Designing a minibinder against a bacterial DUF2853 protein

A proline sits in a helix of our target, a bacterial DUF2853 domain-containing protein, with a glycine just before it. Its ring offers a small nonpolar surface, and its backbone nitrogen cannot donate a hydrogen bond. All structures and binding effects here are computed, and none was measured in an experiment.

The target sequence is: MSKFDEKVAAYKANMEKLGIAYDADKLVICTKACGPSIYNKDGETVSGSDQTELDRVKNNYLIKKLGLTESDDLDGIINHAIETMGKSNRNKYRAIFYYICSEKVGKFPA

The starting binder, 66 residues with three helices, is: SNEELVEEGLKIYRKMLREEGGMTKKSIDELIKLLRKYIKEKGIKFKKMSEKEYIKKINELAFQVQ

Folding the sequences together gives this model.
């Protein structure tokens, strides 16, 4: 079982713990979209209270990878993900954060 | 040449990793070095591509070298 497969398995378990229904292939897509930072503890999570990290999700995922623009409700999409994962959740995995954003807007990276 | 295309792709990928955050400069440099070695050892050929296509291709390779 590869390191990548171990990460995907951990993210599946976390989504199930959170009670979030998901498509496994779409979760793999979102995990790959995070890049190799998934192997770094700080790089694999998003702090819901750190605006710099939230701006990076907005710019690097919503805009650059999903093709959204300022005309989209970018802040609303981000807030939806924070609320879905739980404001007090200290293990907001970035792959899952990306997944929730993508399902909200119906767009996944190609 | 293939080497020029590979270096173009690696430069683009390195820039993307720096902009994403979540990896130290040292970790990024080490990964780029591993990718370059892997591409050469496996004889992987690059074609001229868009930045998005370079990032996607190299990202898949990054998961293979780690």
């Amino acid at each position: 079982m590869s390191k990548f497969d171990e990460k995907v398995a951990a993210y599946k378990a976390n989504m199930e713990k959170l009670g979030i229904a998901y498509d496994a292939d779409k979760l793999v897509i979102c995990t790959k979209a995070c890049g190799p930072s998934i192997y770094n503890k700080d790089g694999e999570t998003v702090s819901g209270s750190d605006q710099t990290e939230l701006d990076r999700v907005k710019n690097n995922y919503l805009i650059k990878k999903l093709g959204l623009t300022e005309s989209d409700d970018l802040d609303g999409i981000i807030n939806h993900a924070i609320e879905t994962m739980g404001k007090s959740n200290r293990n907001k995995y970035r792959a899952i954060f990306y997944y929730i954003c993508s399902e909200k807007v119906g767009k996944f990276p190609a | 040449s293939n080497e020029e295309l590979v270096e173009e792709g690696l430069k683009i990928y390195r820039k993307m990793l720096r902009e994403e955050g979540g990896m130290t400069k040292k970790s990024i440099d080490e990964l780029i070095k591993l990718l370059r070695k892997y591409i050469k050892e496996k004889g992987i050929k690059f074609k001229k591509m868009s930045e998005k296509e370079y990032i996607k291709k190299i990202n898949e390779l990054a998961f293979q070298v780690q």

That proline is the target's Pro36, and the binder's Leu17, Met23 and Leu31 rest against it. Each mutant is built on the best design so far and compared with it.

What happens when the binder's phenylalanine 63, in the third helix, changes to lysine? The mutant comes out behind in the prediction. Phe63 lies against the target's Phe4, Lys32, Gly35, Ile38 and Tyr39, and with lysine there is no reliable binding pose. A flexible, charged chain probably suits this largely nonpolar patch poorly.

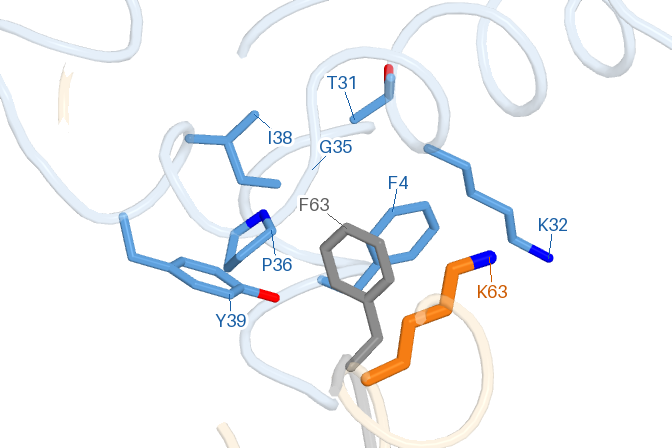
Phenylalanine 63 to lysine, overlaid on the earlier pose near target Phe4, Ile38 and Tyr39, with the old side chain gray, the new one orange and target residues blue. Each close-up shows one of several predicted models, with close polar atoms joined by dashes; the text counts only contacts that most of the models share.

How about methionine 23 to threonine, in the loop after the first helix? This comes out behind too. Met23 covers the target's Pro36 and Ser37, whereas the mutant cannot be placed with confidence. Threonine may be too short to do the same job.

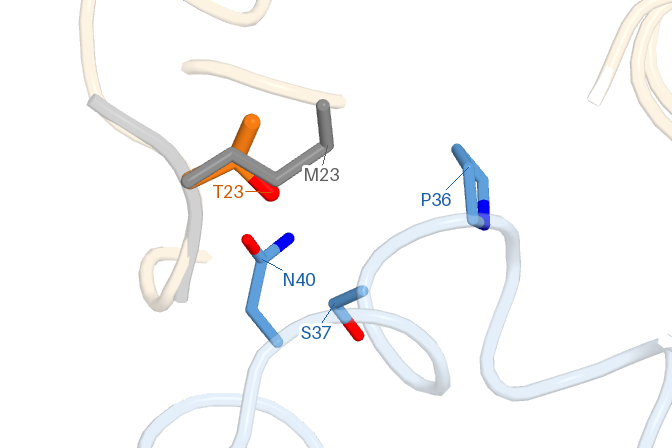
Methionine 23 to threonine, overlaid on the earlier pose near target Pro36, Ser37 and Asn40.

What does glutamate 19 to phenylalanine do in the first helix? The prediction puts it behind. Glu19 forms a salt bridge with the target's Lys64, and its backbone hydrogen bonds to Asn60. Phenylalanine cannot pair with a charge, and the docking becomes uncertain.

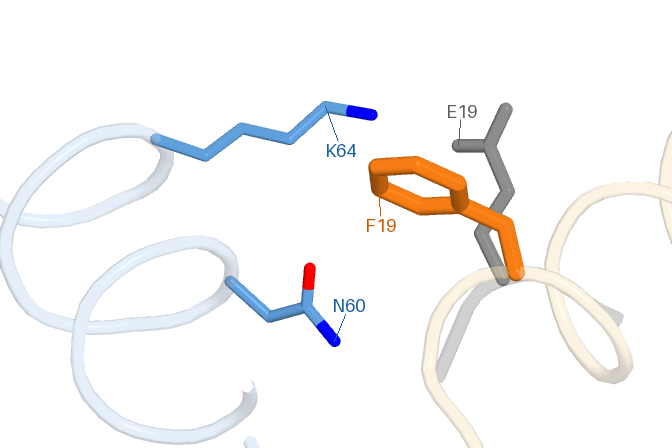
Glutamate 19 to phenylalanine, with target Asn60 and Lys64.

And glutamate 19 to lysine? It also falls behind, without a dependable pose. Both substitutions remove the negative charge facing the target's Lys64, suggesting that it helps at this stage.

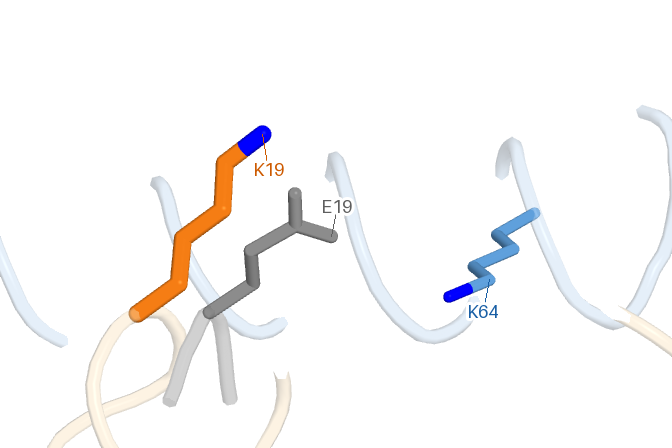
Glutamate 19 to lysine, with target Lys64.

Does alanine 62 to serine matter in the third helix? The mutant comes out ahead in the prediction and becomes the best design so far. Alanine has no lasting contact with the target, while serine just grazes Pro36. So faint a touch hardly explains the gain.

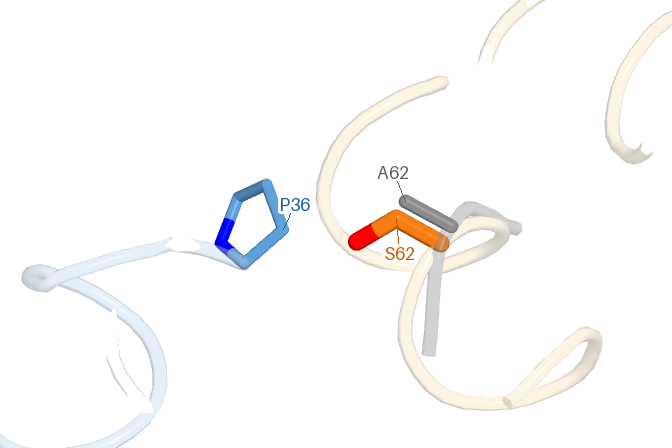
Alanine 62 to serine, with target Pro36.

What about serine 62 to leucine together with glutamine 66 to isoleucine, at the binder's tip? The pair lands far behind, and no convincing complex forms. Leucine might crowd the target's Pro36, or isoleucine might poorly replace glutamine against Tyr39; their effects cannot be separated.

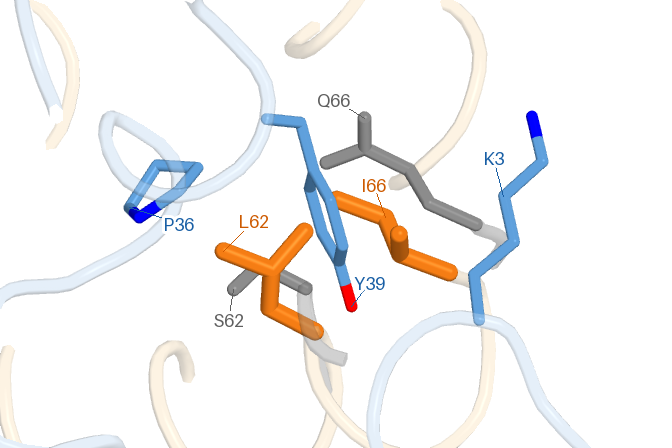
Serine 62 to leucine and glutamine 66 to isoleucine, overlaid on the earlier pose near target Lys3, Pro36 and Tyr39.

How does asparagine 59 to methionine fare in the third helix? It comes out far behind. Asn59 hydrogen bonds to the backbone of the target's Lys32. Methionine cannot supply that bond, which may be why this design has no clear pose.

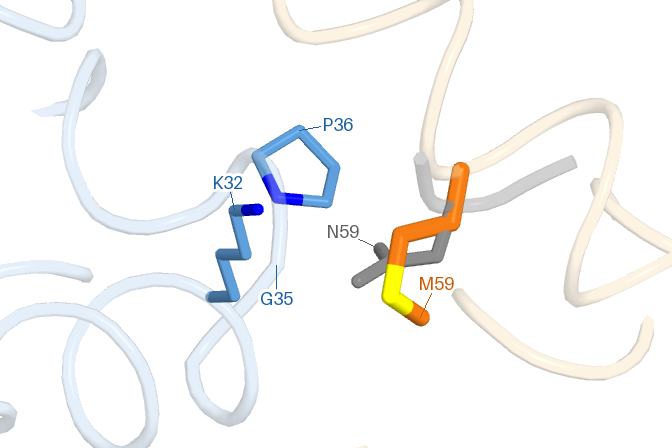
Asparagine 59 to methionine, with target Lys32, Gly35 and Pro36.

What follows from leucine 17 to isoleucine, in the first helix, plus glycine 22 to serine, in the loop? The prediction leaves this mutant far behind. Leu17 sits on the target's Pro36 and Gly22 skims Ser37, Asn40 and Gly43, but afterwards the placement is unreliable. Either substitution could be responsible.

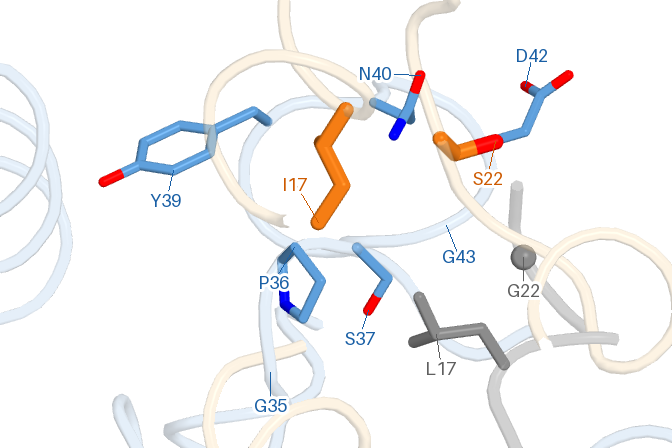
Leucine 17 to isoleucine and glycine 22 to serine, overlaid on the earlier pose near target Pro36, Ser37, Asn40 and Gly43.

What if glycine 22 to isoleucine accompanies asparagine 59 to methionine? The combination comes out ahead, and both are carried forward. Ile22 settles against the target's Gly43 and Arg94, while Met59 only brushes Lys32. The binder's Ser27 gains a hydrogen bond to the target's Asn40, and its Glu60 loses both packing and a salt bridge with Lys32.

Since Met59 alone fell far behind, Ile22 makes the difference between those mutants, perhaps by anchoring the loop well enough to offset the losses at Lys32. Whether Met59 itself helps remains unknown.

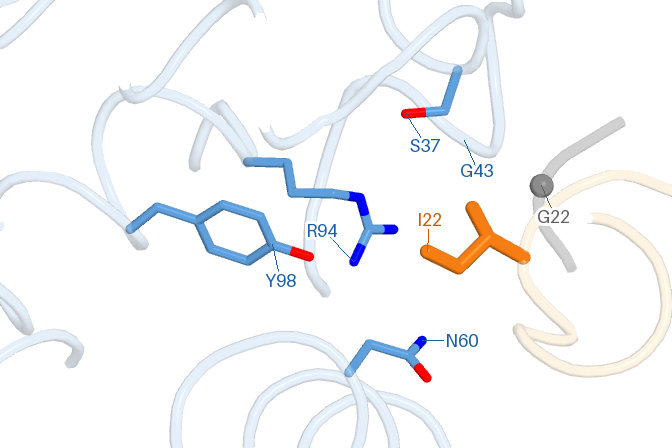
Glycine 22 to isoleucine, with target Gly43 and Arg94 among the neighbors.

What is the effect of glutamate 20 to glycine, late in the first helix? It puts the design far behind, with no trustworthy pose. Glu20 leans on the target's Asn60 and hydrogen bonds to it through its own backbone. Glycine removes the side chain and may loosen the helix that positions this bond.

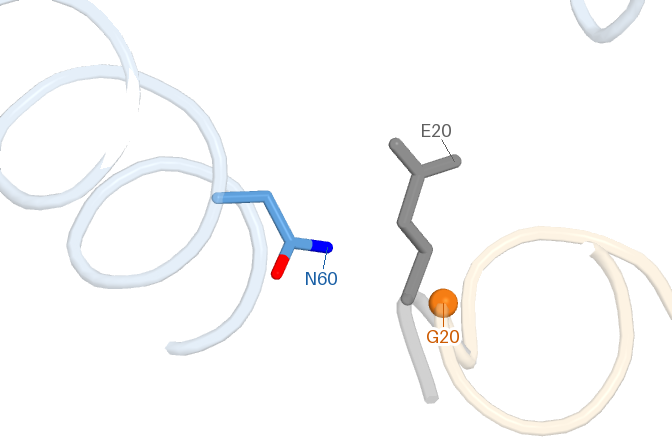
Glutamate 20 to glycine, with target Asn60.

How does leucine 17 to valine compare? Far behind, in the prediction. Valine loses leucine's steady contact with the target's Pro36, although the binder's Met59 now meets Gly35 and Pro36. Valine, like the isoleucine tried earlier, branches close to the backbone, so leucine's shape and reach may both matter.

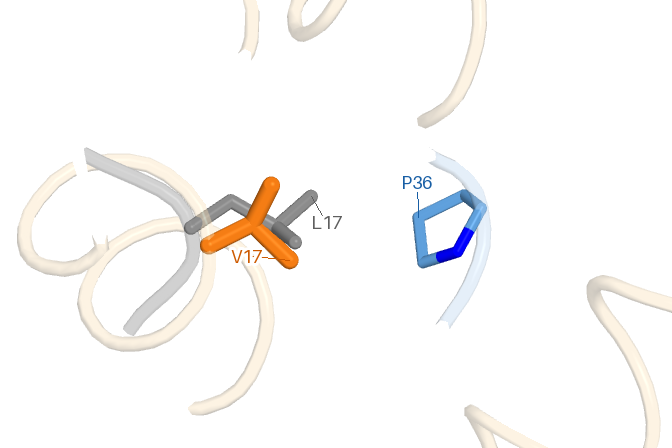
Leucine 17 to valine, with target Pro36.

What about isoleucine 58 to leucine, in the third helix? This one comes out ahead and is kept. Neither side chain steadily touches the target, but the neighboring Met59 now rests on the target's Gly35. The benefit may be indirect, as leucine generally suits helices better and could adjust the binder's own packing.

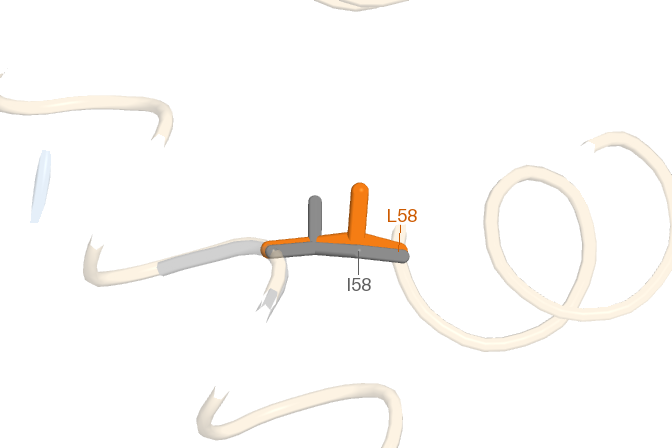
Isoleucine 58 to leucine, with no target residue close enough to draw.

Does phenylalanine 63 to tyrosine change much? The mutant comes out far behind. Tyrosine stays against the target's Phe4, Lys32 and Gly35 and adds a hydrogen bond to the Lys32 backbone, but loses Ile38 and Tyr39. Accommodating the hydroxyl seems to cost more in packing than the bond returns.

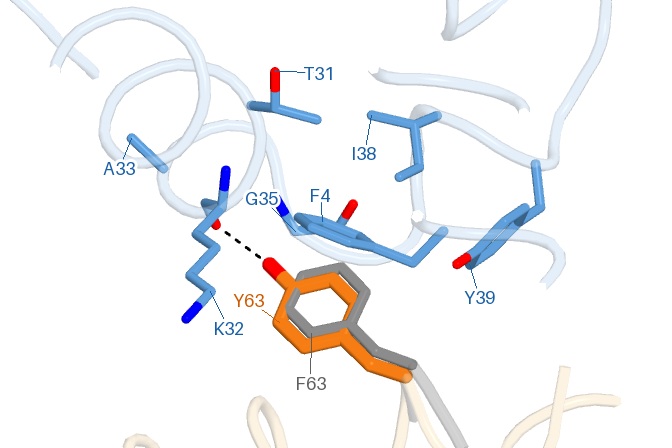
Phenylalanine 63 to tyrosine, with target Phe4, Lys32, Gly35, Ile38 and Tyr39.

Where does serine 62 to valine land? It lands behind in the prediction. Serine lightly touches the target's Pro36 and Tyr39, while valine presses on Pro36 alone. Firmer contact brings no reward, possibly because there is little room for bulk, which would also fit the leucine mutant.

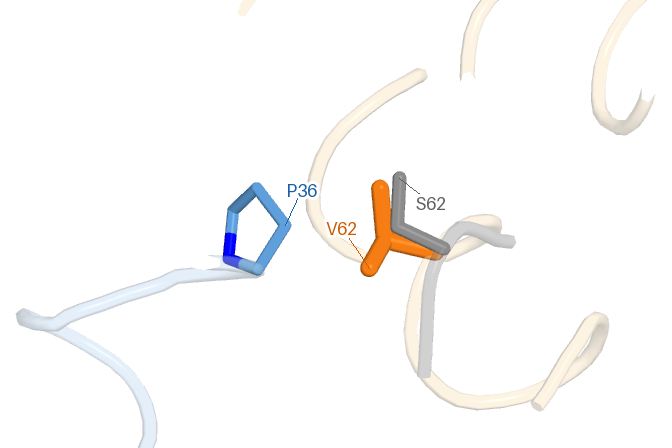
Serine 62 to valine, with target Pro36.

And tyrosine 13 to tryptophan, in the first helix, with glutamine 66 to serine? Together they come out behind. Trp13 lies against the target's Pro36, which tyrosine only skimmed, and Met59 reaches it too. Ser66 keeps glutamine's contact with Tyr39 and adds Lys3. These gains do not explain the result, and neither substitution can be singled out.

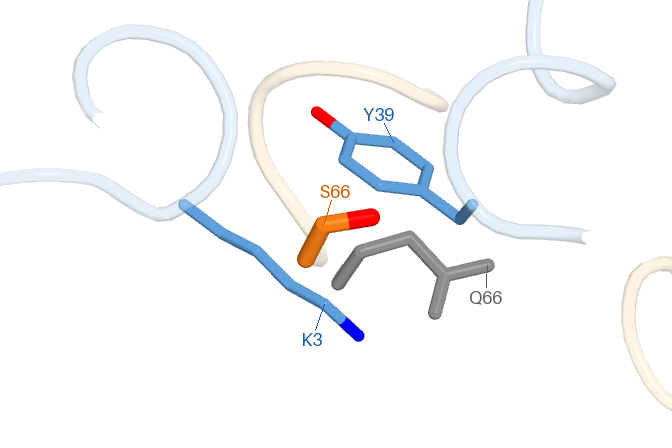
Glutamine 66 to serine, with target Lys3 and Tyr39.

What does phenylalanine 63 to methionine do? The prediction places it far behind. Methionine keeps the target's Phe4, Gly35 and Ile38 but gives up Lys32 and Tyr39. Taken with lysine and tyrosine, this suggests that the patch prefers a flat, wholly nonpolar ring.

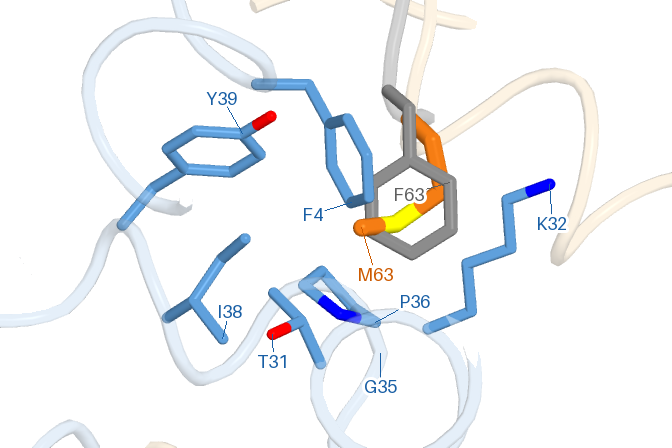
Phenylalanine 63 to methionine, with target Phe4, Lys32, Gly35, Ile38 and Tyr39.

The best design overall carries glycine 22 to isoleucine, isoleucine 58 to leucine, asparagine 59 to methionine and alanine 62 to serine. It comes out far ahead of the start in the prediction, with a confidently modelled interface.

Its sequence is: SNEELVEEGLKIYRKMLREEGIMTKKSIDELIKLLRKYIKEKGIKFKKMSEKEYIKKLMELSFQVQ

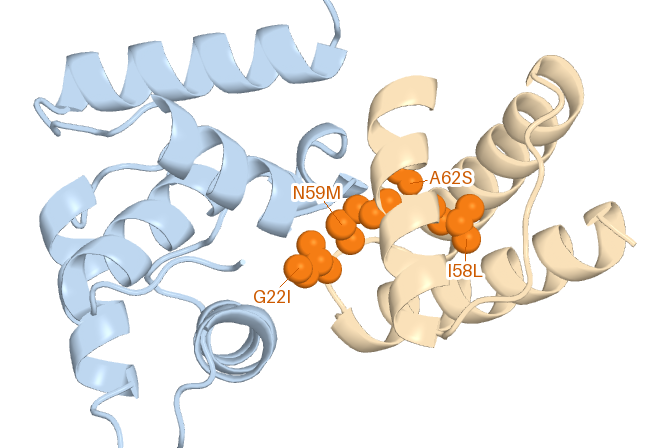
The final complex, with the target pale blue, the binder pale orange and side chains that differ from the start as orange spheres.

So what does this target want? The predictions favor phenylalanine at binder position 63, against the target's Phe4, Lys32, Gly35, Ile38 and Tyr39, and long nonpolar side chains around Pro36: Leu17 and Met23, joined by the untested Leu31. They favor isoleucine at 22 against the target's Gly43 and Arg94, at least alongside Met59, with a small serine at 62 and leucine at 58.

Polar contacts complete the modelled interface: the binder's Glu20 with the target's Asn60, the Gly21 backbone with Arg56, and Ser27 with Asn40. The binder's Gln66 rests on Tyr39. Glutamate is preferred at 19 in the starting design, though its salt bridge is absent from the final model.

The predictions argue against shortening residues 17, 20 or 23, adding bulk at 62, replacing Phe63 even with tyrosine, or introducing Met59 without Ile22. An extra contact alone is no reason to expect tighter binding.